Researcher: The target is the AbiEi antitoxin, a transcriptional regulator.

Target sequence: MKLNKNEEWIISYLKGKDYVSPSVIGKTHSQAFGFSETHHSSWASPICLRLVKKGLLLRNDKGHYKLNEI

Starting nanobody, numbered sequentially along the chain: QVQLVESGGGSVQAGGSLRLSCAASGRTSSLRVMAWFRQAPGKERENVAVIRLEYGITYYAESVKGRFTISRDNAKNTVYLQMNSLKPEDTAVYYCAAAGEIKGPVSRPEQYDYWGQGTQVTVSS

Structure prediction before any mutation:
Amino acid sequence: MKLNKNEEWIISYLKGKDYVSPSVIGKTHSQAFGFSETHHSSWASPICLRLVKKGLLLRNDKGHYKLNEI
Amino acid sequence: QVQLVESGGGSVQAGGSLRLSCAASGRTSSLRVMAWFRQAPGKERENVAVIRLEYGITYYAESVKGRFTISRDNAKNTVYLQMNSLKPEDTAVYYCAAAGEIKGPVSRPEQYDYWGQGTQVTVSS
């Protein structure tokens, strides 16, 4: 089973961090790649939810995400 | 449905190395995650290392980073823990654990359905 590029980026970004909102994840991605989109949460949330289903992320009560690591 | 058997434990002087093995048998194709835990007398079990079998991603407890390496045999359902630069505080019973479904934090023992019998590691100063 393989992860796509967006999934890999999110995993790498979240390494060692506490819970991060999908707005921040999407904004950081846009800034890193020079994109000008304004729907950061709409980009991030579906990807993060797929990663939660794969067991690679955890989601808290606020809908923020953390890498499922030690 | 899945059986786990640890081996490779023993006694070693501080600074030494040991390699633990965990052989999985039974319905191993359903496994998604394997981990090493350890428990010293009078302490709670703690997660040492995790490997995500589908993705090959590994995680380590802070106390063992740079010293321990979790890996797997490409041809078999065997997971290893290479333990280098051992310290007396690494003394514990080491348990292999596995699960076919990840429903929560991989650091928690409750996540794991299958457990080995444990193997003793003793590190003398």

Modeller: All structures and binding effects here are computed predictions rather than measurements.

Researcher: What does Arg52Trp do in the binder's CDR2?

Modeller: It is expected to enhance affinity, and this mutant becomes the template. Arginine hydrogen-bonds to the backbone of target Gly55 and Asn68 and rests against Leu56. Tryptophan gives up those bonds and lies against all three residues. Binder Tyr59 loses contact with target Ile70, and binder Val106 with target Glu69, so the broad ring's packing may outweigh several losses.

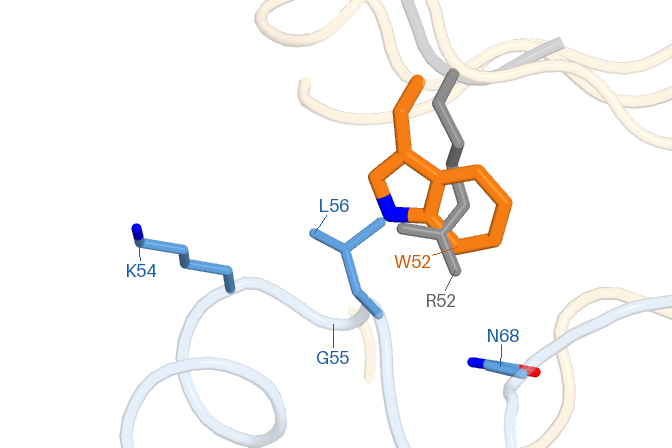
Arg52Trp, with the old side chain in gray, the new in orange, and target Lys54, Gly55, Leu56 and Asn68 in blue. These views use one predicted model apiece and draw its polar contacts as dashes; a bond that most other predictions lack is treated as absent in the text.

Researcher: And Val106Gln, in CDR3?

Modeller: Predicted affinity is far lower. Glutamine keeps valine's packing and backbone hydrogen bond with target Asn68 and adds a bond to that residue's backbone, while binder Tyr59 regains target Ile70. These contacts don't explain the drop.

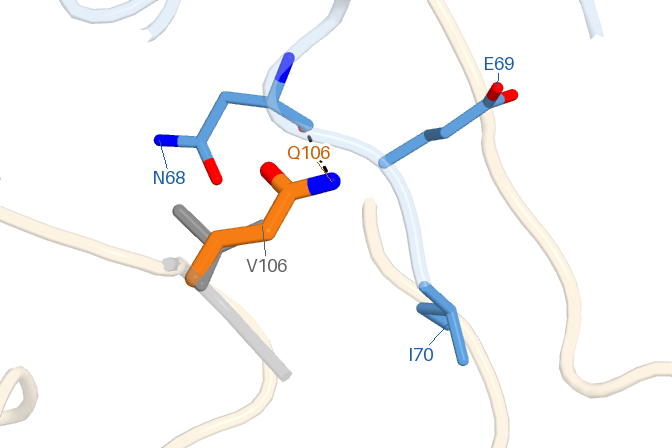
Val106Gln beside target Asn68, Glu69 and Ile70.

Researcher: How does Ile102Val fare in the same loop?

Modeller: It ranks about the same, so the template keeps isoleucine. Both side chains touch target Gly55, suggesting that the extra carbon matters little. Binder Tyr55 loses its contact with target Lys54 at no evident cost.

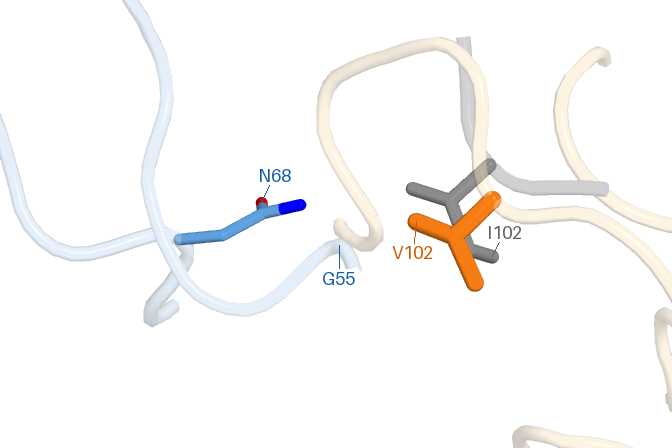
Ile102Val with target Gly55 and Asn68.

Researcher: What about Trp52Gln?

Modeller: Predicted affinity is essentially unchanged, and tryptophan stays. Glutamine still meets target Leu56 but exchanges the ring's packing against Gly55 and Asn68 for a hydrogen bond to the Gly55 backbone. Binder Tyr59 also recovers target Ile70. Together, these gains may make up for the missing ring.

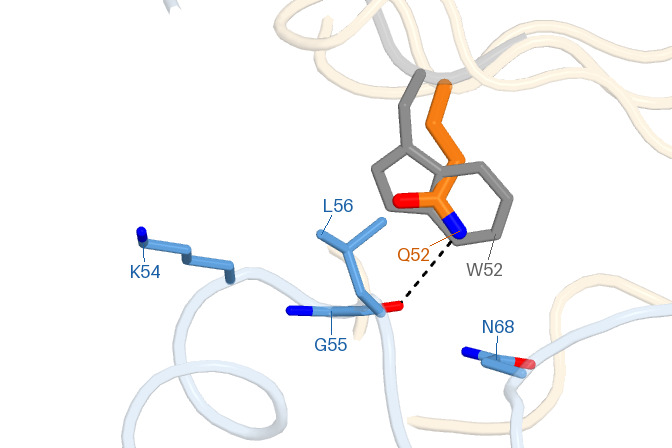
Trp52Gln among target Lys54, Gly55, Leu56 and Asn68.

Researcher: What happens with Tyr55Lys, also in CDR2?

Modeller: That is expected to reduce affinity sharply. Tyrosine lies against target Leu3, Lys54 and Leu56, whereas the lysine mutant cannot be placed reliably on the target. A flexible, positively charged side chain is probably a poor substitute for a ring beside two leucines and another lysine.

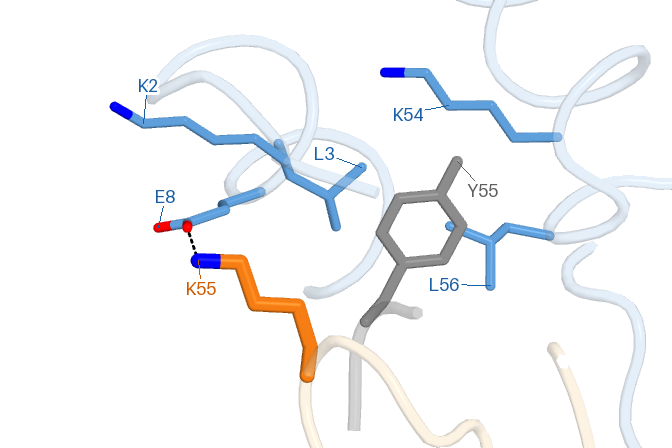
Tyr55Lys near target Leu3, Lys54 and Leu56.

Researcher: How does Trp52Phe/Val106Tyr/Ser107Asp compare, spanning CDR2 and CDR3?

Modeller: It ranks far worse, with no dependable binding arrangement. In the template, Trp52 covers target Gly55, Leu56 and Asn68, Val106 meets target Asn68, and Ser107 touches target Ile70. Bulk at 106 or a charge next to that isoleucine could be unfavorable, but the effects can't be separated.

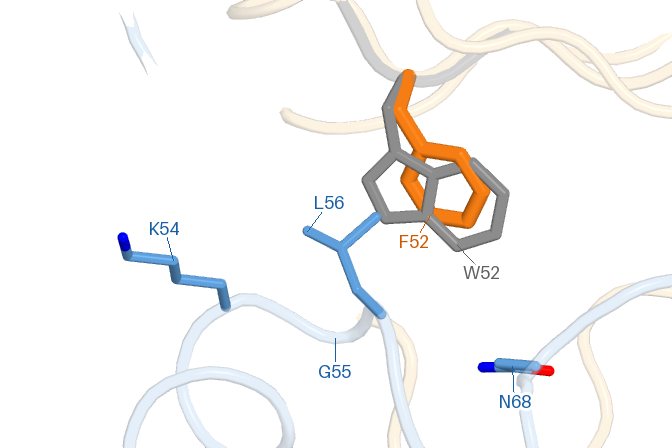
Trp52Phe, with the mutant laid onto the template's pose, beside target Gly55, Leu56 and Asn68.

Researcher: And Trp52Thr on its own?

Modeller: Predicted affinity is much lower, and the binder's position becomes uncertain. Threonine is short and branches close to the backbone, so it may fail to reach target Leu56 as arginine, tryptophan and glutamine do. Polarity alone is an unlikely cause, since glutamine is tolerated.

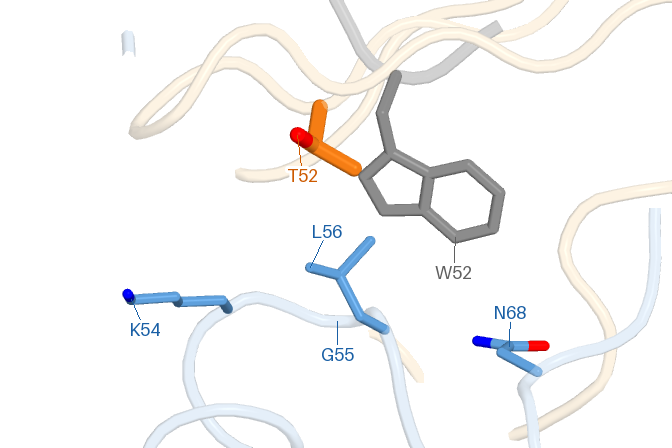
Trp52Thr with target Lys54, Gly55, Leu56 and Asn68.

Researcher: What comes of Val50Leu/Tyr55Phe/Val106Pro?

Modeller: It is expected to reduce affinity greatly, and no trustworthy complex emerges. Leucine reshapes a CDR2 side chain that touches target Ile70, and phenylalanine removes the hydroxyl from the ring beside target Leu3, Lys54 and Leu56. Proline lacks an amide hydrogen and could disrupt the backbone bond from position 106 to target Asn68. Any of these might contribute.

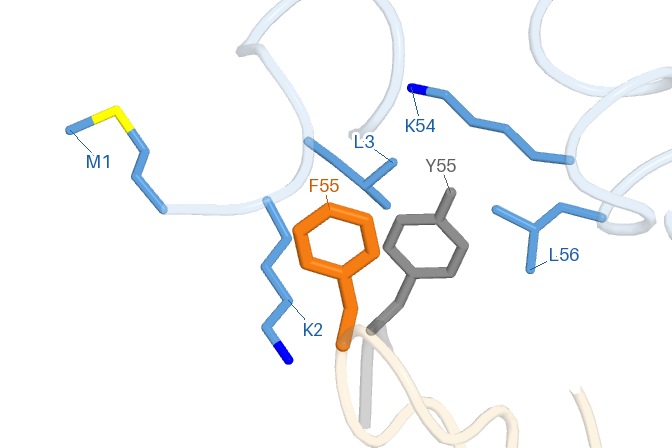
Tyr55Phe, with the mutant superimposed on the template's pose, near target Leu3, Lys54 and Leu56.

Researcher: Arg32Val/Glu54Gly/Gly104Ser puts a mutation in each CDR. What is the result?

Modeller: This mutant ranks far worse and has no reliable placement. In the template, Arg32 only grazes target Lys53 and Lys54, Glu54 has no steady partner, and the Gly104 backbone hydrogen-bonds to target Asn68. That bond makes the loss of Gly104 a plausible cause, though this mutant doesn't isolate it.

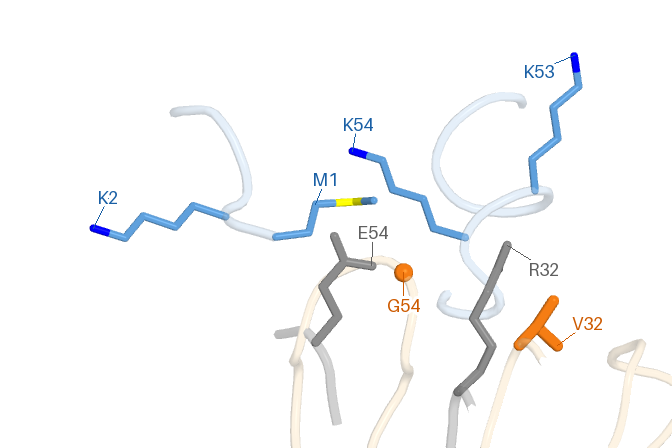
Arg32Val and Glu54Gly with target Met1, Lys2, Lys53 and Lys54.

Researcher: What does Ser107Phe do in CDR3?

Modeller: Predicted affinity falls steeply. Serine touches target Ile70, while phenylalanine reaches Glu69 as well, and binder Trp52 gains a hydrogen bond to the target's Gly55 backbone. However, binder Val50 loses target Ile70 and binder Tyr59 loses target Leu67. The large ring may make its contacts at the expense of the fit around it.

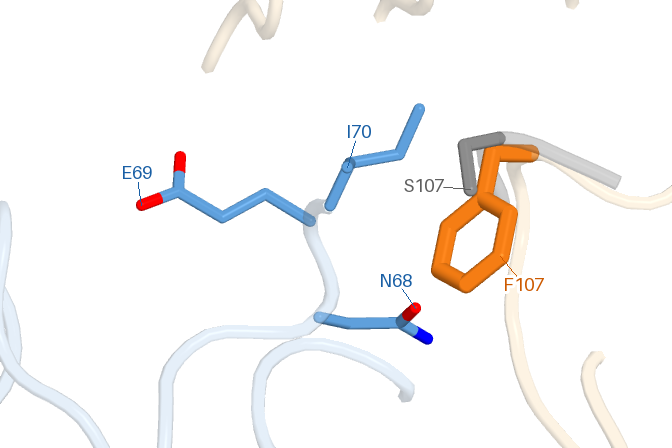
Ser107Phe beside target Asn68, Glu69 and Ile70.

Researcher: And Trp52Ile/Ile102Leu/Pro105Ile?

Modeller: It ranks far below the template, and its binding geometry is unresolved. The mutations replace the ring over target Gly55, Leu56 and Asn68, the isoleucine against Gly55, and the proline against Leu58. All the replacements are hydrophobic, so shape or loop stiffness probably matters too, although no one mutation can be blamed.

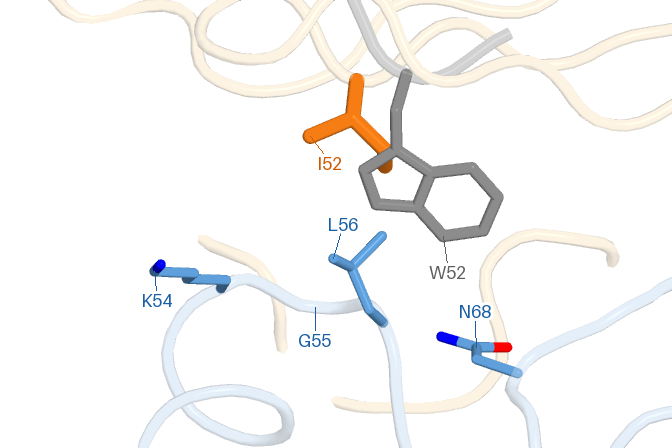
Trp52Ile among target Lys54, Gly55, Leu56 and Asn68.

Researcher: What about Trp52Phe/Gly100Pro/Val106Ile?

Modeller: Predicted affinity is higher, and this mutant becomes the template. Phe52 keeps only target Leu56 from tryptophan's partners. Ile106 preserves valine's backbone bond and packing with target Asn68 and extends to Glu69. Target Ile70 gains binder Tyr59 and loses binder Ser107. Position 100 in CDR3 has no steady target contact before or after, but proline might stiffen the loop in a useful shape. The credit belongs to the combination.

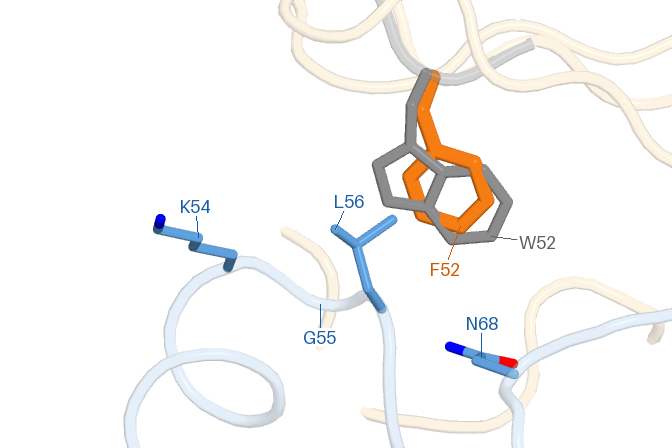
Trp52Phe with target Lys54, Gly55, Leu56 and Asn68.

Researcher: On that template, how does Arg32Lys/Lys103Thr/Gln111Ile fare?

Modeller: It ranks about level and isn't carried forward. Arg32 in CDR1 now hydrogen-bonds to the backbone of target Lys53 and Lys54, and lysine loses those bonds. CDR3 positions 103 and 111 make no lasting target contact in either form. The arginine's bonds seem dispensable, at least in this combination.

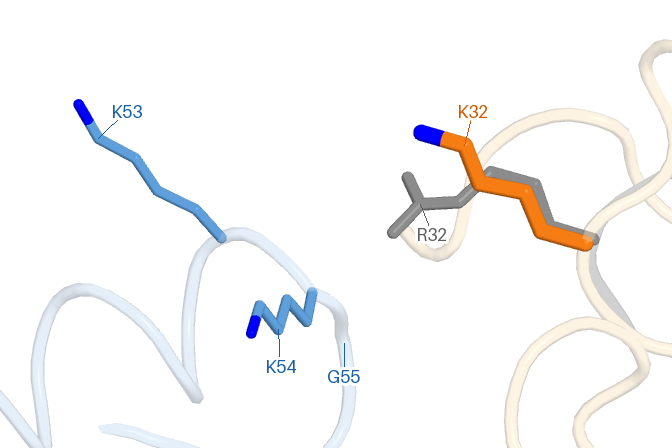
Arg32Lys near target Lys53, Lys54 and Gly55.

Researcher: What does Gly104Ser do alone?

Modeller: It is expected to reduce affinity substantially. Glycine's backbone hydrogen bond to target Asn68 disappears, and serine only brushes that residue. Glycine permits backbone angles and close approaches that other residues resist, so even a small side chain may disturb this part of CDR3.

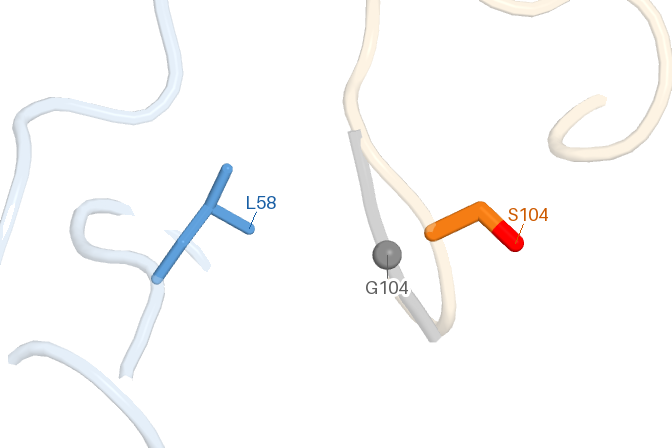
Gly104Ser beside target Leu58.

Researcher: And Glu54Tyr in CDR2?

Modeller: Predicted affinity hardly moves, so glutamate stays. It has no steady partner, whereas tyrosine rests against target Lys2 and bonds to it through its own backbone. Meanwhile, binder Arg32 loses its bond to the target's Lys53 backbone. The changes may offset each other, or both may matter little.

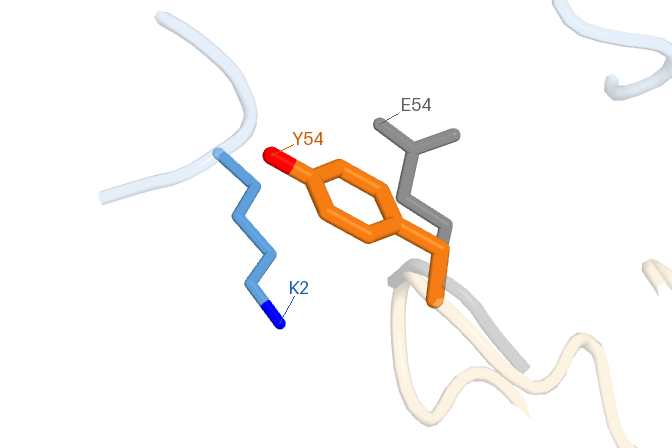
Glu54Tyr with target Lys2.

Researcher: How about Ile102Phe?

Modeller: The mutant ranks about the same, leaving the template unchanged. The ring keeps isoleucine's contact with target Gly55 and adds target Lys54, whose backbone loses its bond from binder Arg32. With valine also tolerated, position 102 appears to accept hydrophobic side chains of various sizes.

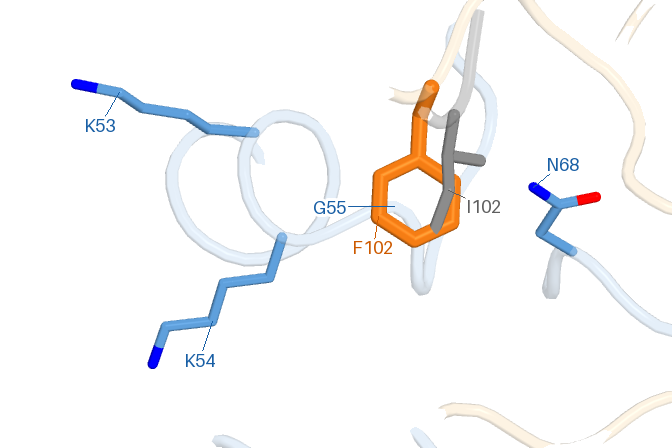
Ile102Phe near target Lys53, Lys54, Gly55 and Asn68.

Researcher: What follows from Phe52Leu/Glu54Arg/Gly104Ala?

Modeller: Predicted affinity is far lower, with no convincing bound arrangement. Leucine replaces the ring against target Leu56, arginine reverses the charge at a position without a steady contact, and alanine adds a methyl where the backbone bonds to target Asn68. Given Gly104Ser, losing glycine is a likely contributor, but the others may matter too.

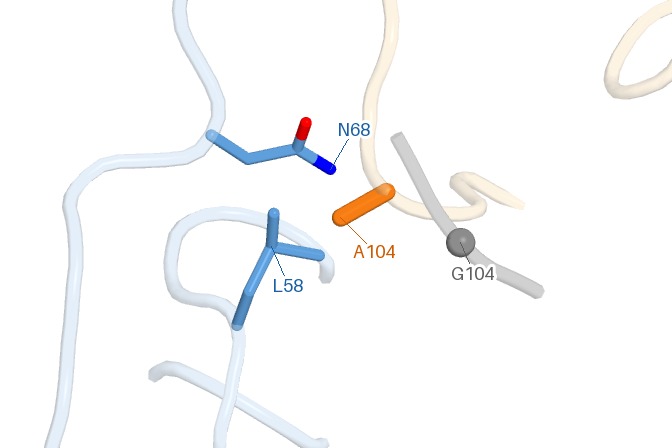
Gly104Ala, with the mutant laid onto the template's pose, beside target Leu58 and Asn68.

Researcher: And Gly104Ala/Pro105Tyr/Ser107Asp, all in CDR3?

Modeller: This ranks much worse, and where the binder sits is unclear. It replaces both the glycine bonded to target Asn68 and the proline against target Leu58, and adds a charge at 107, which has no steady partner in this template. The glycine and proline may set the loop's shape, though their effects aren't separated here.

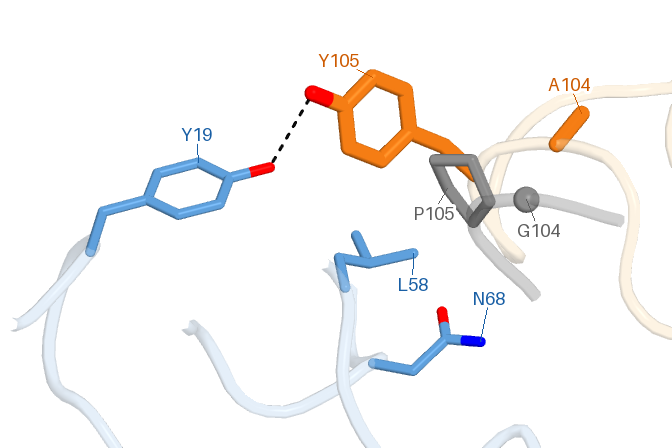
Pro105Tyr and Gly104Ala with target Tyr19, Leu58 and Asn68.

Researcher: What does Arg32Glu/Glu54Asp/Tyr59Ile do across CDR1 and CDR2?

Modeller: It is expected to reduce affinity. Glu32 loses arginine's bonds to the target backbone and merely skims target Lys54, while Asp54 just grazes target Met1. Ile59 keeps target Glu69 and Ile70 but loses tyrosine's contact with Leu67. Elsewhere, binder Ile57 gains target Leu3, binder Ser107 replaces Val50 against target Ile70, and binder Ile102 leaves target Gly55. The fit seems to shift broadly, with no single cause identifiable.

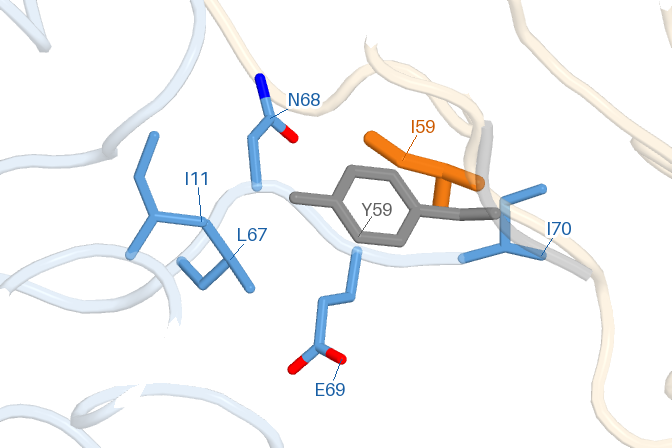
Tyr59Ile near target Ile11, Leu67, Glu69 and Ile70.

Researcher: Which design is best overall?

Modeller: The one carrying Arg52Phe/Gly100Pro/Val106Ile relative to the start. It ranks far better than the starting nanobody, and its interface is predicted with confidence.

Final sequence: QVQLVESGGGSVQAGGSLRLSCAASGRTSSLRVMAWFRQAPGKERENVAVIFLEYGITYYAESVKGRFTISRDNAKNTVYLQMNSLKPEDTAVYYCAAAPEIKGPISRPEQYDYWGQGTQVTVSS

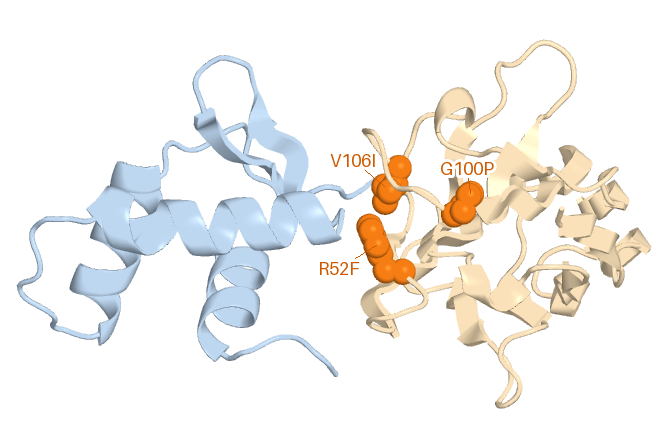
The whole final complex, with the target in pale blue, the binder in pale orange, and side chains that differ from the start as orange spheres.

Researcher: What does this target want from a binder?

Modeller: The predictions favor CDR2 packing combined with CDR3 backbone hydrogen bonds. Binder Phe52, Tyr55 and Ile57 gather around target Leu56, with Tyr55 also covering target Leu3 and Lys54. Position 52 appears to need reach, which a ring or glutamine can supply. Binder Tyr59 spans target Leu67, Glu69 and Ile70, and binder Val50 and framework Asn47 also meet Ile70.

In CDR3, the predictions favor glycine at 104 and a branched hydrophobic residue at 106, both bonding through their backbones to target Asn68, with binder Pro105 between them against target Leu58. Phe52, Pro100 and Ile106 are supported as a set, while binder positions 54 and 102 allow some variety.

They argue against threonine at 52, lysine at 55, replacing Gly104, glutamine at 106 and phenylalanine at 107. An added hydrogen bond or a larger contact patch does not by itself bring higher predicted affinity.